# Designing a minibinder for Crassostrea Toll-like receptor 2

The target is Toll-like receptor 2 from Crassostrea.

Target sequence: MKRAQDLTRKGYMPIEGCNKGYQYNAFLSFADEDRPLVDQVVTKLEENTILQCQVCVHYRDFTPGKSIYKNIVEAIHMSKKTVVFISRAFLKSSWCKYELRMAMTEESYRKRHVVVMVVLEAIPNTDLPLDVLQYYNKKSYIEKPTSQNDMEVYWKMLGNMVANDDDLY

Starting binder: MSIEELFEEIIDLLEQLIEQAGDEEEDDVIEVFDKVMFAHNNGDSLDYAESARDILRKNKDKIKNKEIADRVLELLDELIKKIKQ

Modelled complex:
């Protein structure tokens, strides 16, 4: 099984050798169907002058012509957090599932919170993979509100979770 | 094995090949991985799946773990067969 430590052995940028801050506050992992919502997230996070968040999204920040595999690994390593936007479309996407698996590996290795889970729609627990279900059981997720009035609180919560640097429980 | 199960096993084995790869073959195995991911995410695309198989066949001689490479080729053939059905 390939982990961040193994990638470091093959000449990828070492996680432990990165003494600089992260290039991005968050890498955003989402299914293509959810892009309109994620575009709002990008705007709200990057226009917030107090939080000064920079985010990584594949359609803007991946290097054209570079392997998608390498782009994903680098995005996770260069980002403080990986925000996963859970929807039925997300759960069907092999890209998204792989990104989540890599982010969870990084979290385990770094012993800090890496994965920020945002739930976009109600999905019965019986339809959730075990990896996702563990976050639901620990209540380690944010739900997208259905009300526009609640969206301001939501942007604030998401911004704070992306900005915070805390140890694993 | 279902199409979904085939994709999952192929991806897992390709990840093992990437882990074991030396500099000479790593980029080729990664390209196979990318093509498999593109196939799955583009409606189980036959074109991407066949491209993945062709690239792996072409480059197999320089892949260190030939047993895993052969297993991936076997699963890709099965996948392609199921997609055509």
């Amino acid at each position: 099984m390939k982990r961040a430590q193994d990638l470091t052995r093959k000449g990828y940028m070492p996680i432990e050798g990165c003494n600089k801050g992260y290039q991005y506050n968050a890498f955003l992992s989402f299914a293509d169907e959810d892009r309109p919502l994620v575009d709002q997230v990008v705007t709200k996070l990057e226009e917030n002058t107090i939080l000064q968040c920079q985010v990584c999204v594949h359609y803007r920040d991946f290097t054209p012509g570079k392997s998608i595999y390498k782009n994903i690994v680098e995005a996770i390593h260069m980002s403080k957090k990986t925000v996963v936007f859970i929807s039925r479309a997300f759960l069907k996407s092999s890209w998204c599932k792989y990104e989540l698996r890599m982010a969870m590996t990084e979290e385990s290795y770094r012993k800090r919170h890496v994965v920020v889970m945002v739930v976009l729609e109600a999905i019965p627990n019986t339809d959730l993979p075990l990896d996702v279900l563990q976050y639901y059981n620990k209540k380690s997720y944010i739900e997208k509100p259905t009300s526009q009035n609640d969206m301001e609180v939501y942007w604030k919560m998401l911004g704070n979770m992306v900005a915070n640097d805390d140890d694993l429980y | 094995m279902s199409i979904e199960e085939l994709f999952e096993e192929i991806i897992d084995l390709l990840e093992q090949l990437i882990e074991q790869a030396g500099d000479e073959e790593e980029d080729d195995v990664i390209e196979v991985f990318d093509k498999v991911m593109f196939a799955h995410n583009n409606g189980d695309s036959l074109d991407y799946a066949e491209s993945a198989r062709d690239i792996l066949r072409k480059n197999k001689d320089k892949i260190k773990n030939k047993e895993i490479a052969d297993r991936v080729l076997e699963l890709l053939d099965e996948l392609i067969k199921k997609i055509k059905q």

Every structure and outcome here comes from comparing computer predictions, not from measurement.

## Mutant 1

Q: What do I30P and F38N, both in the binder's second helix, do?

A: The modelled interface improves greatly. Pro30 keeps isoleucine's packing against target Lys70 but leaves Tyr69. Asn38 gives up phenylalanine's contact with target Ile68 and adds a hydrogen bond to Trp95. The binder shifts, bringing its Phe33 and Asp34 against that tryptophan, although salt bridges to target Lys97 disappear. Neither substitution can be credited alone. This mutant becomes the template for further changes.

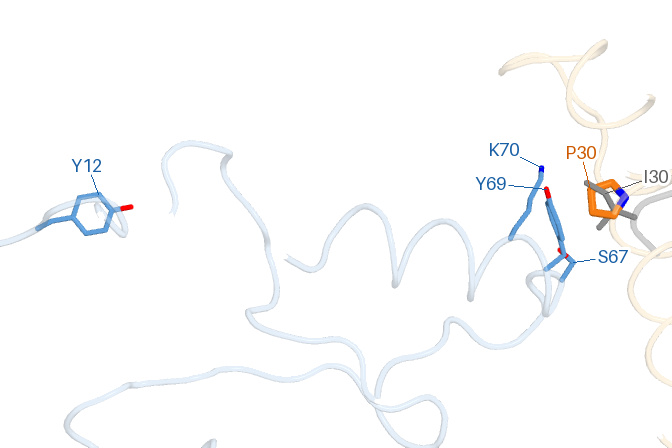
I30P near target Tyr69 and Lys70, with the old side chain gray, the new one orange and target residues blue. Each close-up shows one of several predicted models, with close polar atoms joined by dashes; the discussion ignores those that don't recur across predictions.

## Mutant 2

Q: How does the template respond to E15L, E25A, P30E and N41D?

A: Computed binding goes down. Glu30 and Asp41 make new polar contacts with the target, and loop position 25 stays clear of it. In the first helix, however, Leu15 cannot form glutamate's hydrogen bond to target Tyr98, a possible cause. The template stays.

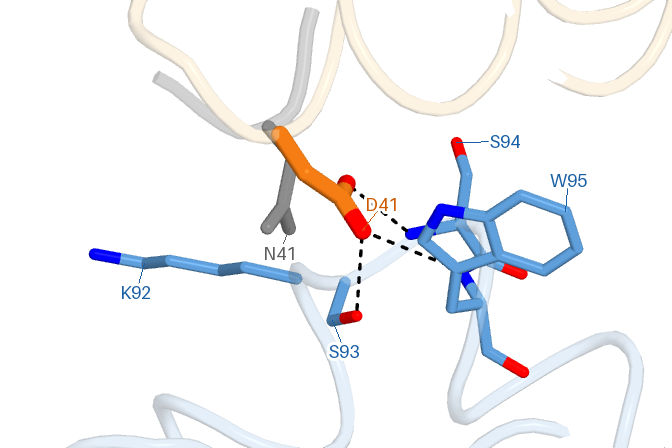
N41D beside target Ser93, Ser94 and Trp95.

## Mutant 3

Q: What about N38M with H40S?

A: This is a far poorer predicted binder. Ser40 swaps histidine's packing on target Ser94 for a hydrogen bond. Met38 loses asparagine's hydrogen bond to target Trp95 and only grazes the ring, suggesting that a polar partner suits this spot.

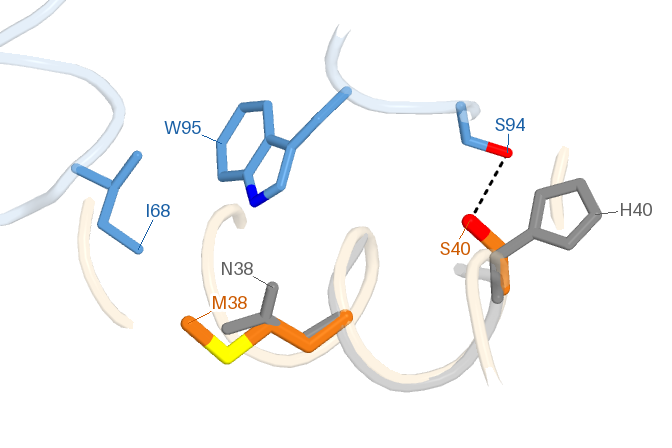
N38M and H40S near target Ile68, Ser94 and Trp95, with the old binder overlaid on the new pose.

## Mutant 4

Q: What follows from D27Y, D34W, M37W and H40S along the second helix?

A: The mutant is predicted to bind worse. It docks differently: Trp34 lies by target Met102 and Glu106, and Trp37 by Val73 and His77. The smaller Asp34 and Met37 both packed on target Trp95, where two bulky rings probably cannot fit.

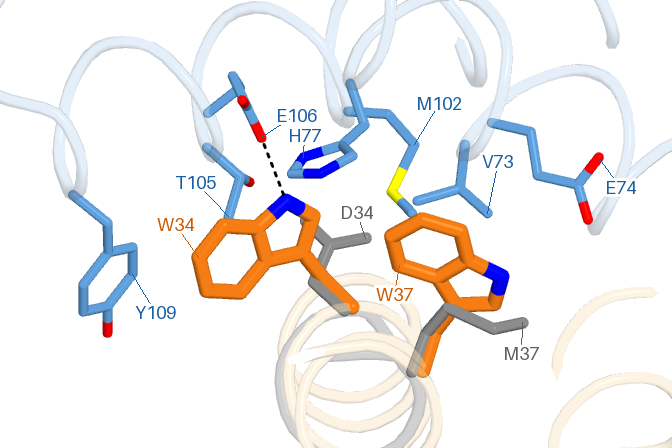
D34W and M37W near target Val73, His77, Met102 and Glu106, with the old binder overlaid on the new pose.

## Mutant 5

Q: Both D34E and R57K preserve charge, so what is their effect?

A: Computed binding falls sharply, and no reliable pose emerges. Binder Arg57 had no lasting target contact, whereas Asp34 hydrogen-bonded to the backbone of target Ile68 and Tyr69. Glutamate's extra carbon may push the carboxylate past those partners.

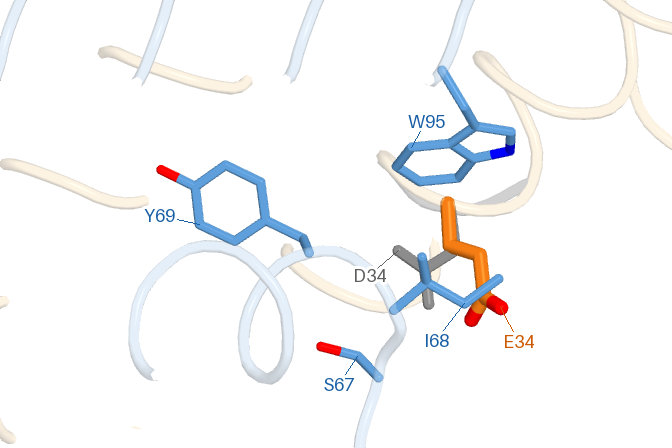
D34E near target Ile68, Tyr69 and Trp95, with the mutant overlaid on the template's pose.

## Mutant 6

Q: What happens with only P30E and N41D?

A: The pair is predicted to boost binding. Where proline merely packed, Glu30 adds a salt bridge to target Lys70 and a hydrogen bond to Ser67. Asp41 keeps asparagine's bond to the target's Ser94 backbone and adds bonds to Ser93 and the Trp95 backbone. Carboxylates suit such hydrogen-bond donors.

This becomes the template. Mutant 2 differs only by E15L and E25A, which implicates those substitutions in its decline.

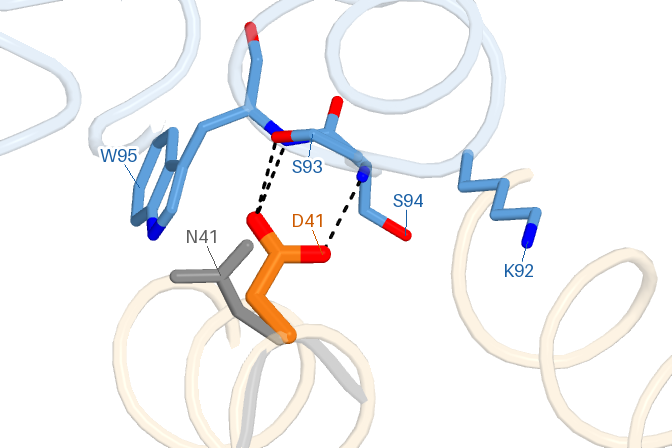
N41D near target Ser93, Ser94 and Trp95, with the old binder overlaid on the new pose.

## Mutant 7

Q: What comes of D23P, in a loop, and E31Y, in the second helix?

A: Predicted binding is essentially unchanged. Position 23 stays off the target. Unlike glutamate, Tyr31 reaches it, hydrogen-bonding to the Gly65 backbone and packing on Ser67. Binder Asp27 loses its salt bridge to target Lys70, perhaps cancelling the gain. The template is retained.

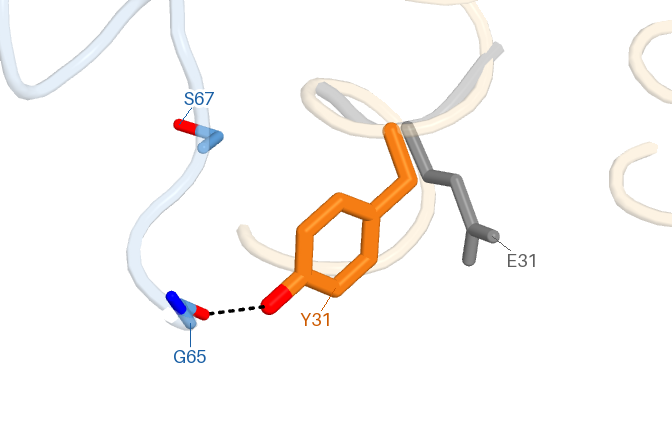
E31Y beside target Gly65 and Ser67.

## Mutant 8

Q: How do E15L and S51K fare?

A: The modelled interface deteriorates badly. Position 51, in the third helix, makes no steady contact either way. In this template, Glu15 packs on target Tyr98 and forms a salt bridge with Arg101. Uncharged Leu15 only brushes them, making it the likelier cause.

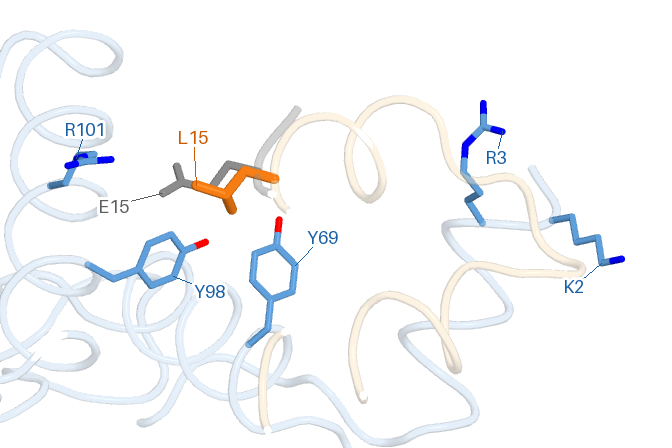
E15L near target Tyr69, Tyr98 and Arg101.

## Mutant 9

Q: And E15L together with Q20E, E30A and M37V?

A: The result is predicted to bind much worse. Val37 keeps methionine's packing partners, and Glu20 scarcely reaches the target. Leu15 and Ala30 lose the salt bridges to target Arg101 and Lys70, while binder Asp41 loses two hydrogen bonds. These polar losses probably add up.

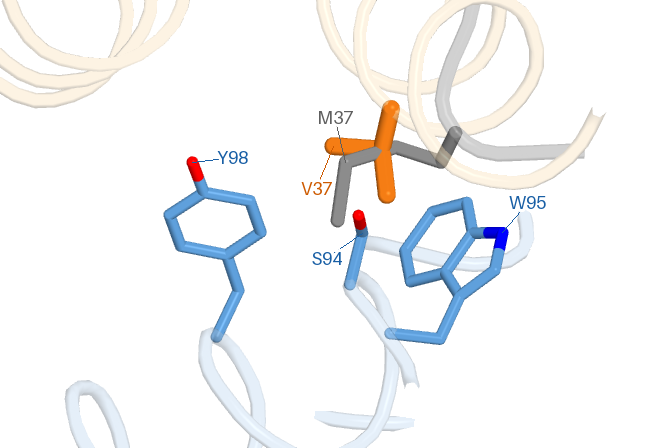
M37V against target Ser94, Trp95 and Tyr98.

## Mutant 10

Q: What do Q16E and D34L do?

A: They are predicted to diminish binding severely. Position 16 remains out of contact. Leu34 resembles aspartate in shape and still packs on target Ile68, but its side chain cannot accept hydrogen bonds from the backbone. With mutants 4 and 5, this suggests that both length and polarity matter here.

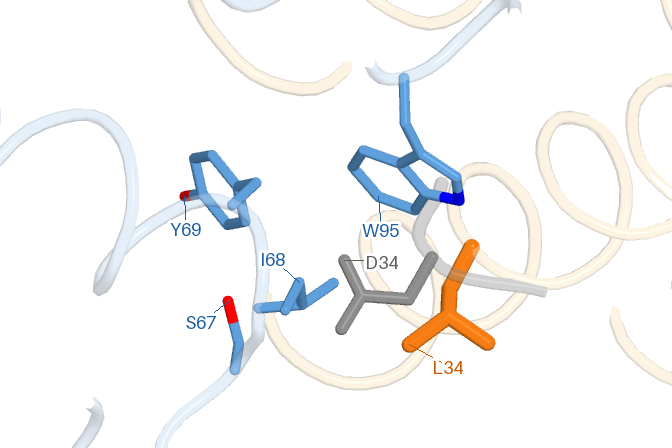
D34L near target Ser67, Ile68, Tyr69 and Trp95.

## Mutant 11

Q: What is the effect of D12N and E15Y in the first helix?

A: Computed binding drops steeply, and the binder cannot be placed with confidence. Its Asp12 only grazed target Arg3, so suspicion falls on Tyr15, which lacks the charge to pair with target Arg101.

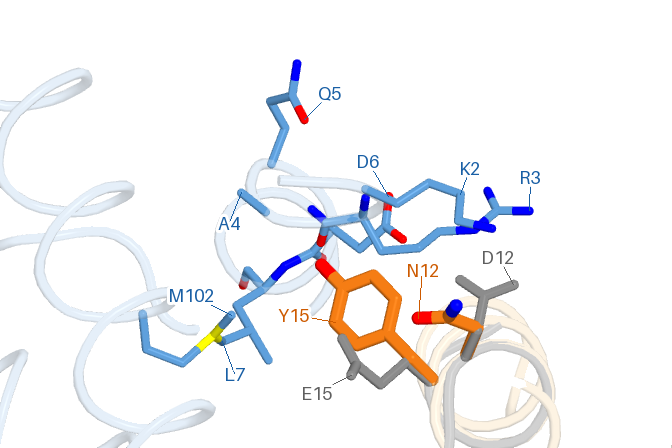
E15Y and D12N near target Lys2, Arg3 and Met102, with the mutant overlaid on the template's pose.

## Mutant 12

Q: What about E19Y and A21G, where the first helix meets the loop?

A: This is a poorer predicted binder. Glu19 formed a salt bridge with target Arg3 while lying near the like-charged Asp6; Tyr19 has neither interaction. Position 21 makes no steady contact, though glycine may loosen the loop. The contacts do not settle the cause.

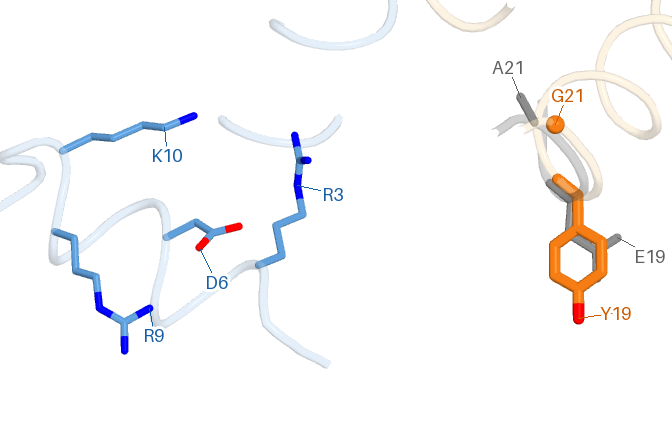
E19Y and A21G near target Arg3, Asp6, Arg9 and Lys10.

## Mutant 13

Q: How does the template respond to E15D and D41Y?

A: The modelled interface deteriorates drastically, leaving no trustworthy pose. Asp15 keeps the charge but may be too short to reach target Arg101. Tyr41 puts a large ring where a compact carboxylate bonded to target Ser93, Ser94 and Trp95. Either could be responsible.

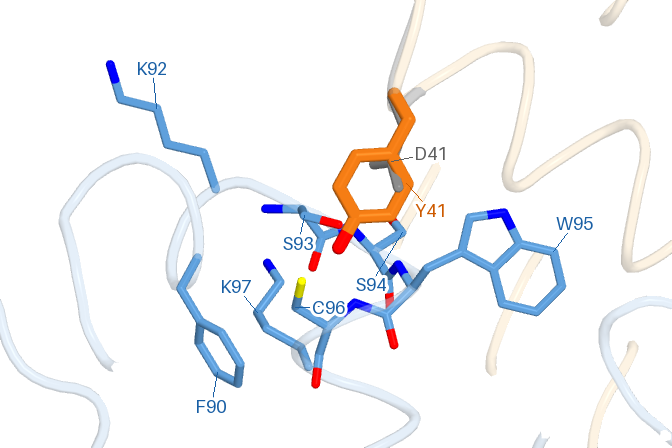
D41Y near target Ser93, Ser94 and Trp95, with the mutant overlaid on the template's pose.

## Mutant 14

Q: What follows from E15L, E19P, E30A and K58E?

A: Computed binding goes down. Positions 15, 19 and 30 lose their salt bridges to target Arg101, Arg3 and Lys70, respectively, and Glu58 makes no steady contact. Binder Asp12 picks up Arg101, which may soften the loss.

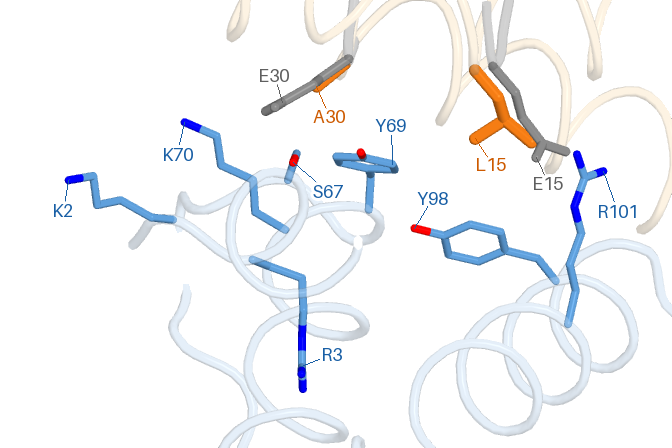
E30A and E15L near target Ser67, Lys70, Tyr98 and Arg101.

## Mutant 15

Q: How do Q16E, Q20I, E30R and F33L fare?

A: The mutant is predicted to bind worse. Positions 16 and 20 stay off the target. Arg30 hydrogen-bonds to target Tyr98 but, being positive, cannot pair with Lys70 as glutamate did. Phe33 packed against target Tyr69, Trp95 and Tyr98, whereas the smaller Leu33 reaches only Tyr98. Both losses plausibly contribute.

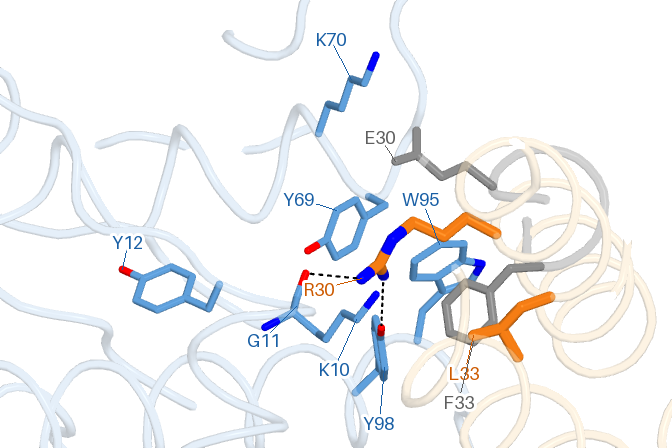
E30R and F33L near target Tyr69, Lys70, Trp95 and Tyr98.

## Mutant 16

Q: What do E15M and N38D do?

A: Together they make a much poorer predicted binder. Met15 touches target Arg101 without a salt bridge and leaves Tyr98. Asp38 retains the hydrogen bond to target Trp95, so position 15 is the stronger suspect, although the added charge at 38 may also matter.

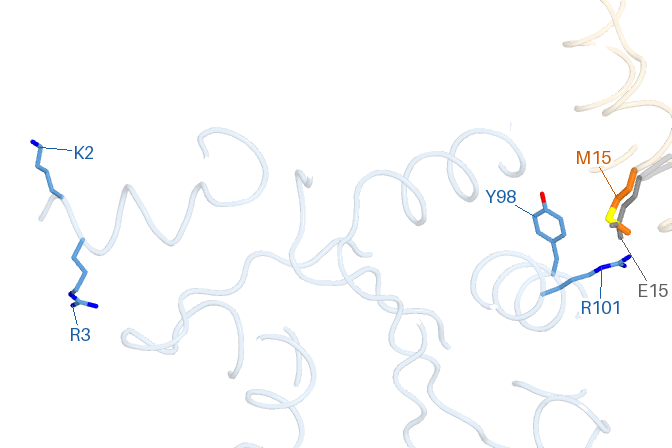
E15M near target Tyr98 and Arg101.

## Mutant 17

Q: What comes of E19Q, E31Y, K35D and K58E?

A: The modelled interface improves. Tyr31 again contacts target Gly65 and Ser67, and this time binder Asp27 keeps its salt bridge to target Lys70. Gln19 gives up the bridge to target Arg3 but avoids repulsion from Asp6. Asp35 and Glu58 make no steady contact, though their charge may suit the target's basic residues from a distance. No substitution can be singled out, and all four are kept.

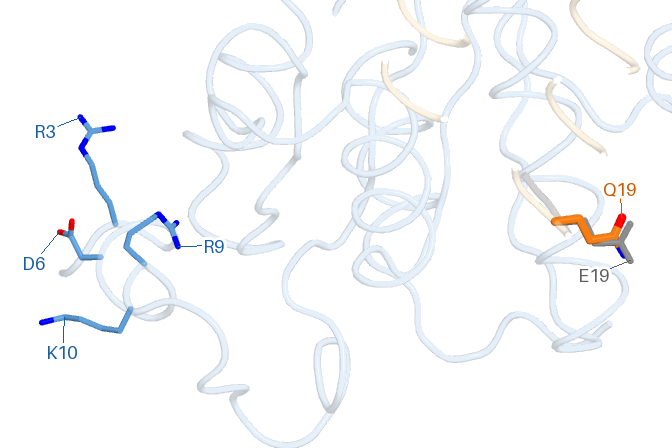
E19Q near target Arg3, Asp6, Arg9 and Lys10.

## What the target wants

Mutant 17 is the best design overall, predicted to bind far better than the starting binder through a confidently modelled interface.

Final binder: MSIEELFEEIIDLLEQLIQQAGDEEEDDVEYVFDDVMNAHDNGDSLDYAESARDILRENKDKIKNKEIADRVLELLDELIKKIKQ

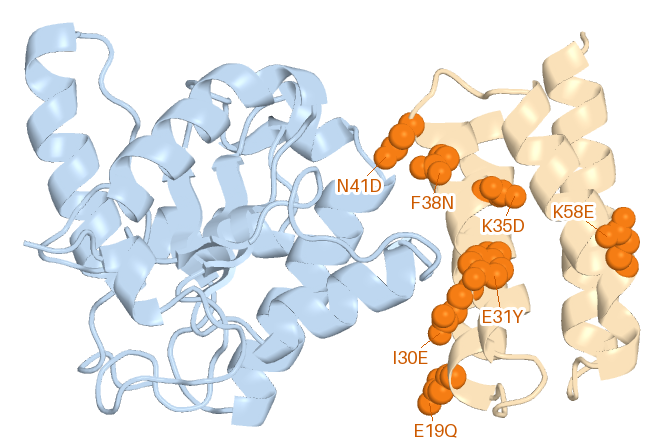
The whole final complex, with the target pale blue, the binder pale orange and side chains changed from the start as orange spheres.

The predictions favor a second helix with a hydrophobic core flanked by polar contacts. Binder Phe33 and Met37 pack against target Trp95 and Tyr98, while Asn38 hydrogen-bonds to Trp95. Short carboxylates suit the target's exposed backbone: binder Asp34 at Ile68 and Tyr69, and binder Asp41 at Ser94 and Trp95. Binder Tyr31 and His40 add hydrogen bonds at the edges.

They also favor acids facing the target's positive charges: binder Glu26, Asp27 and Glu30 around Lys70, and Glu15 at Arg101. Every mutant that replaces Glu15 or Asp34 is predicted to bind worse, though each carries other substitutions too. The results likewise argue against removing or reversing the charge at binder position 30, shrinking Phe33, placing hydrophobic residues at 38, or crowding 34, 37 and 41 with large rings.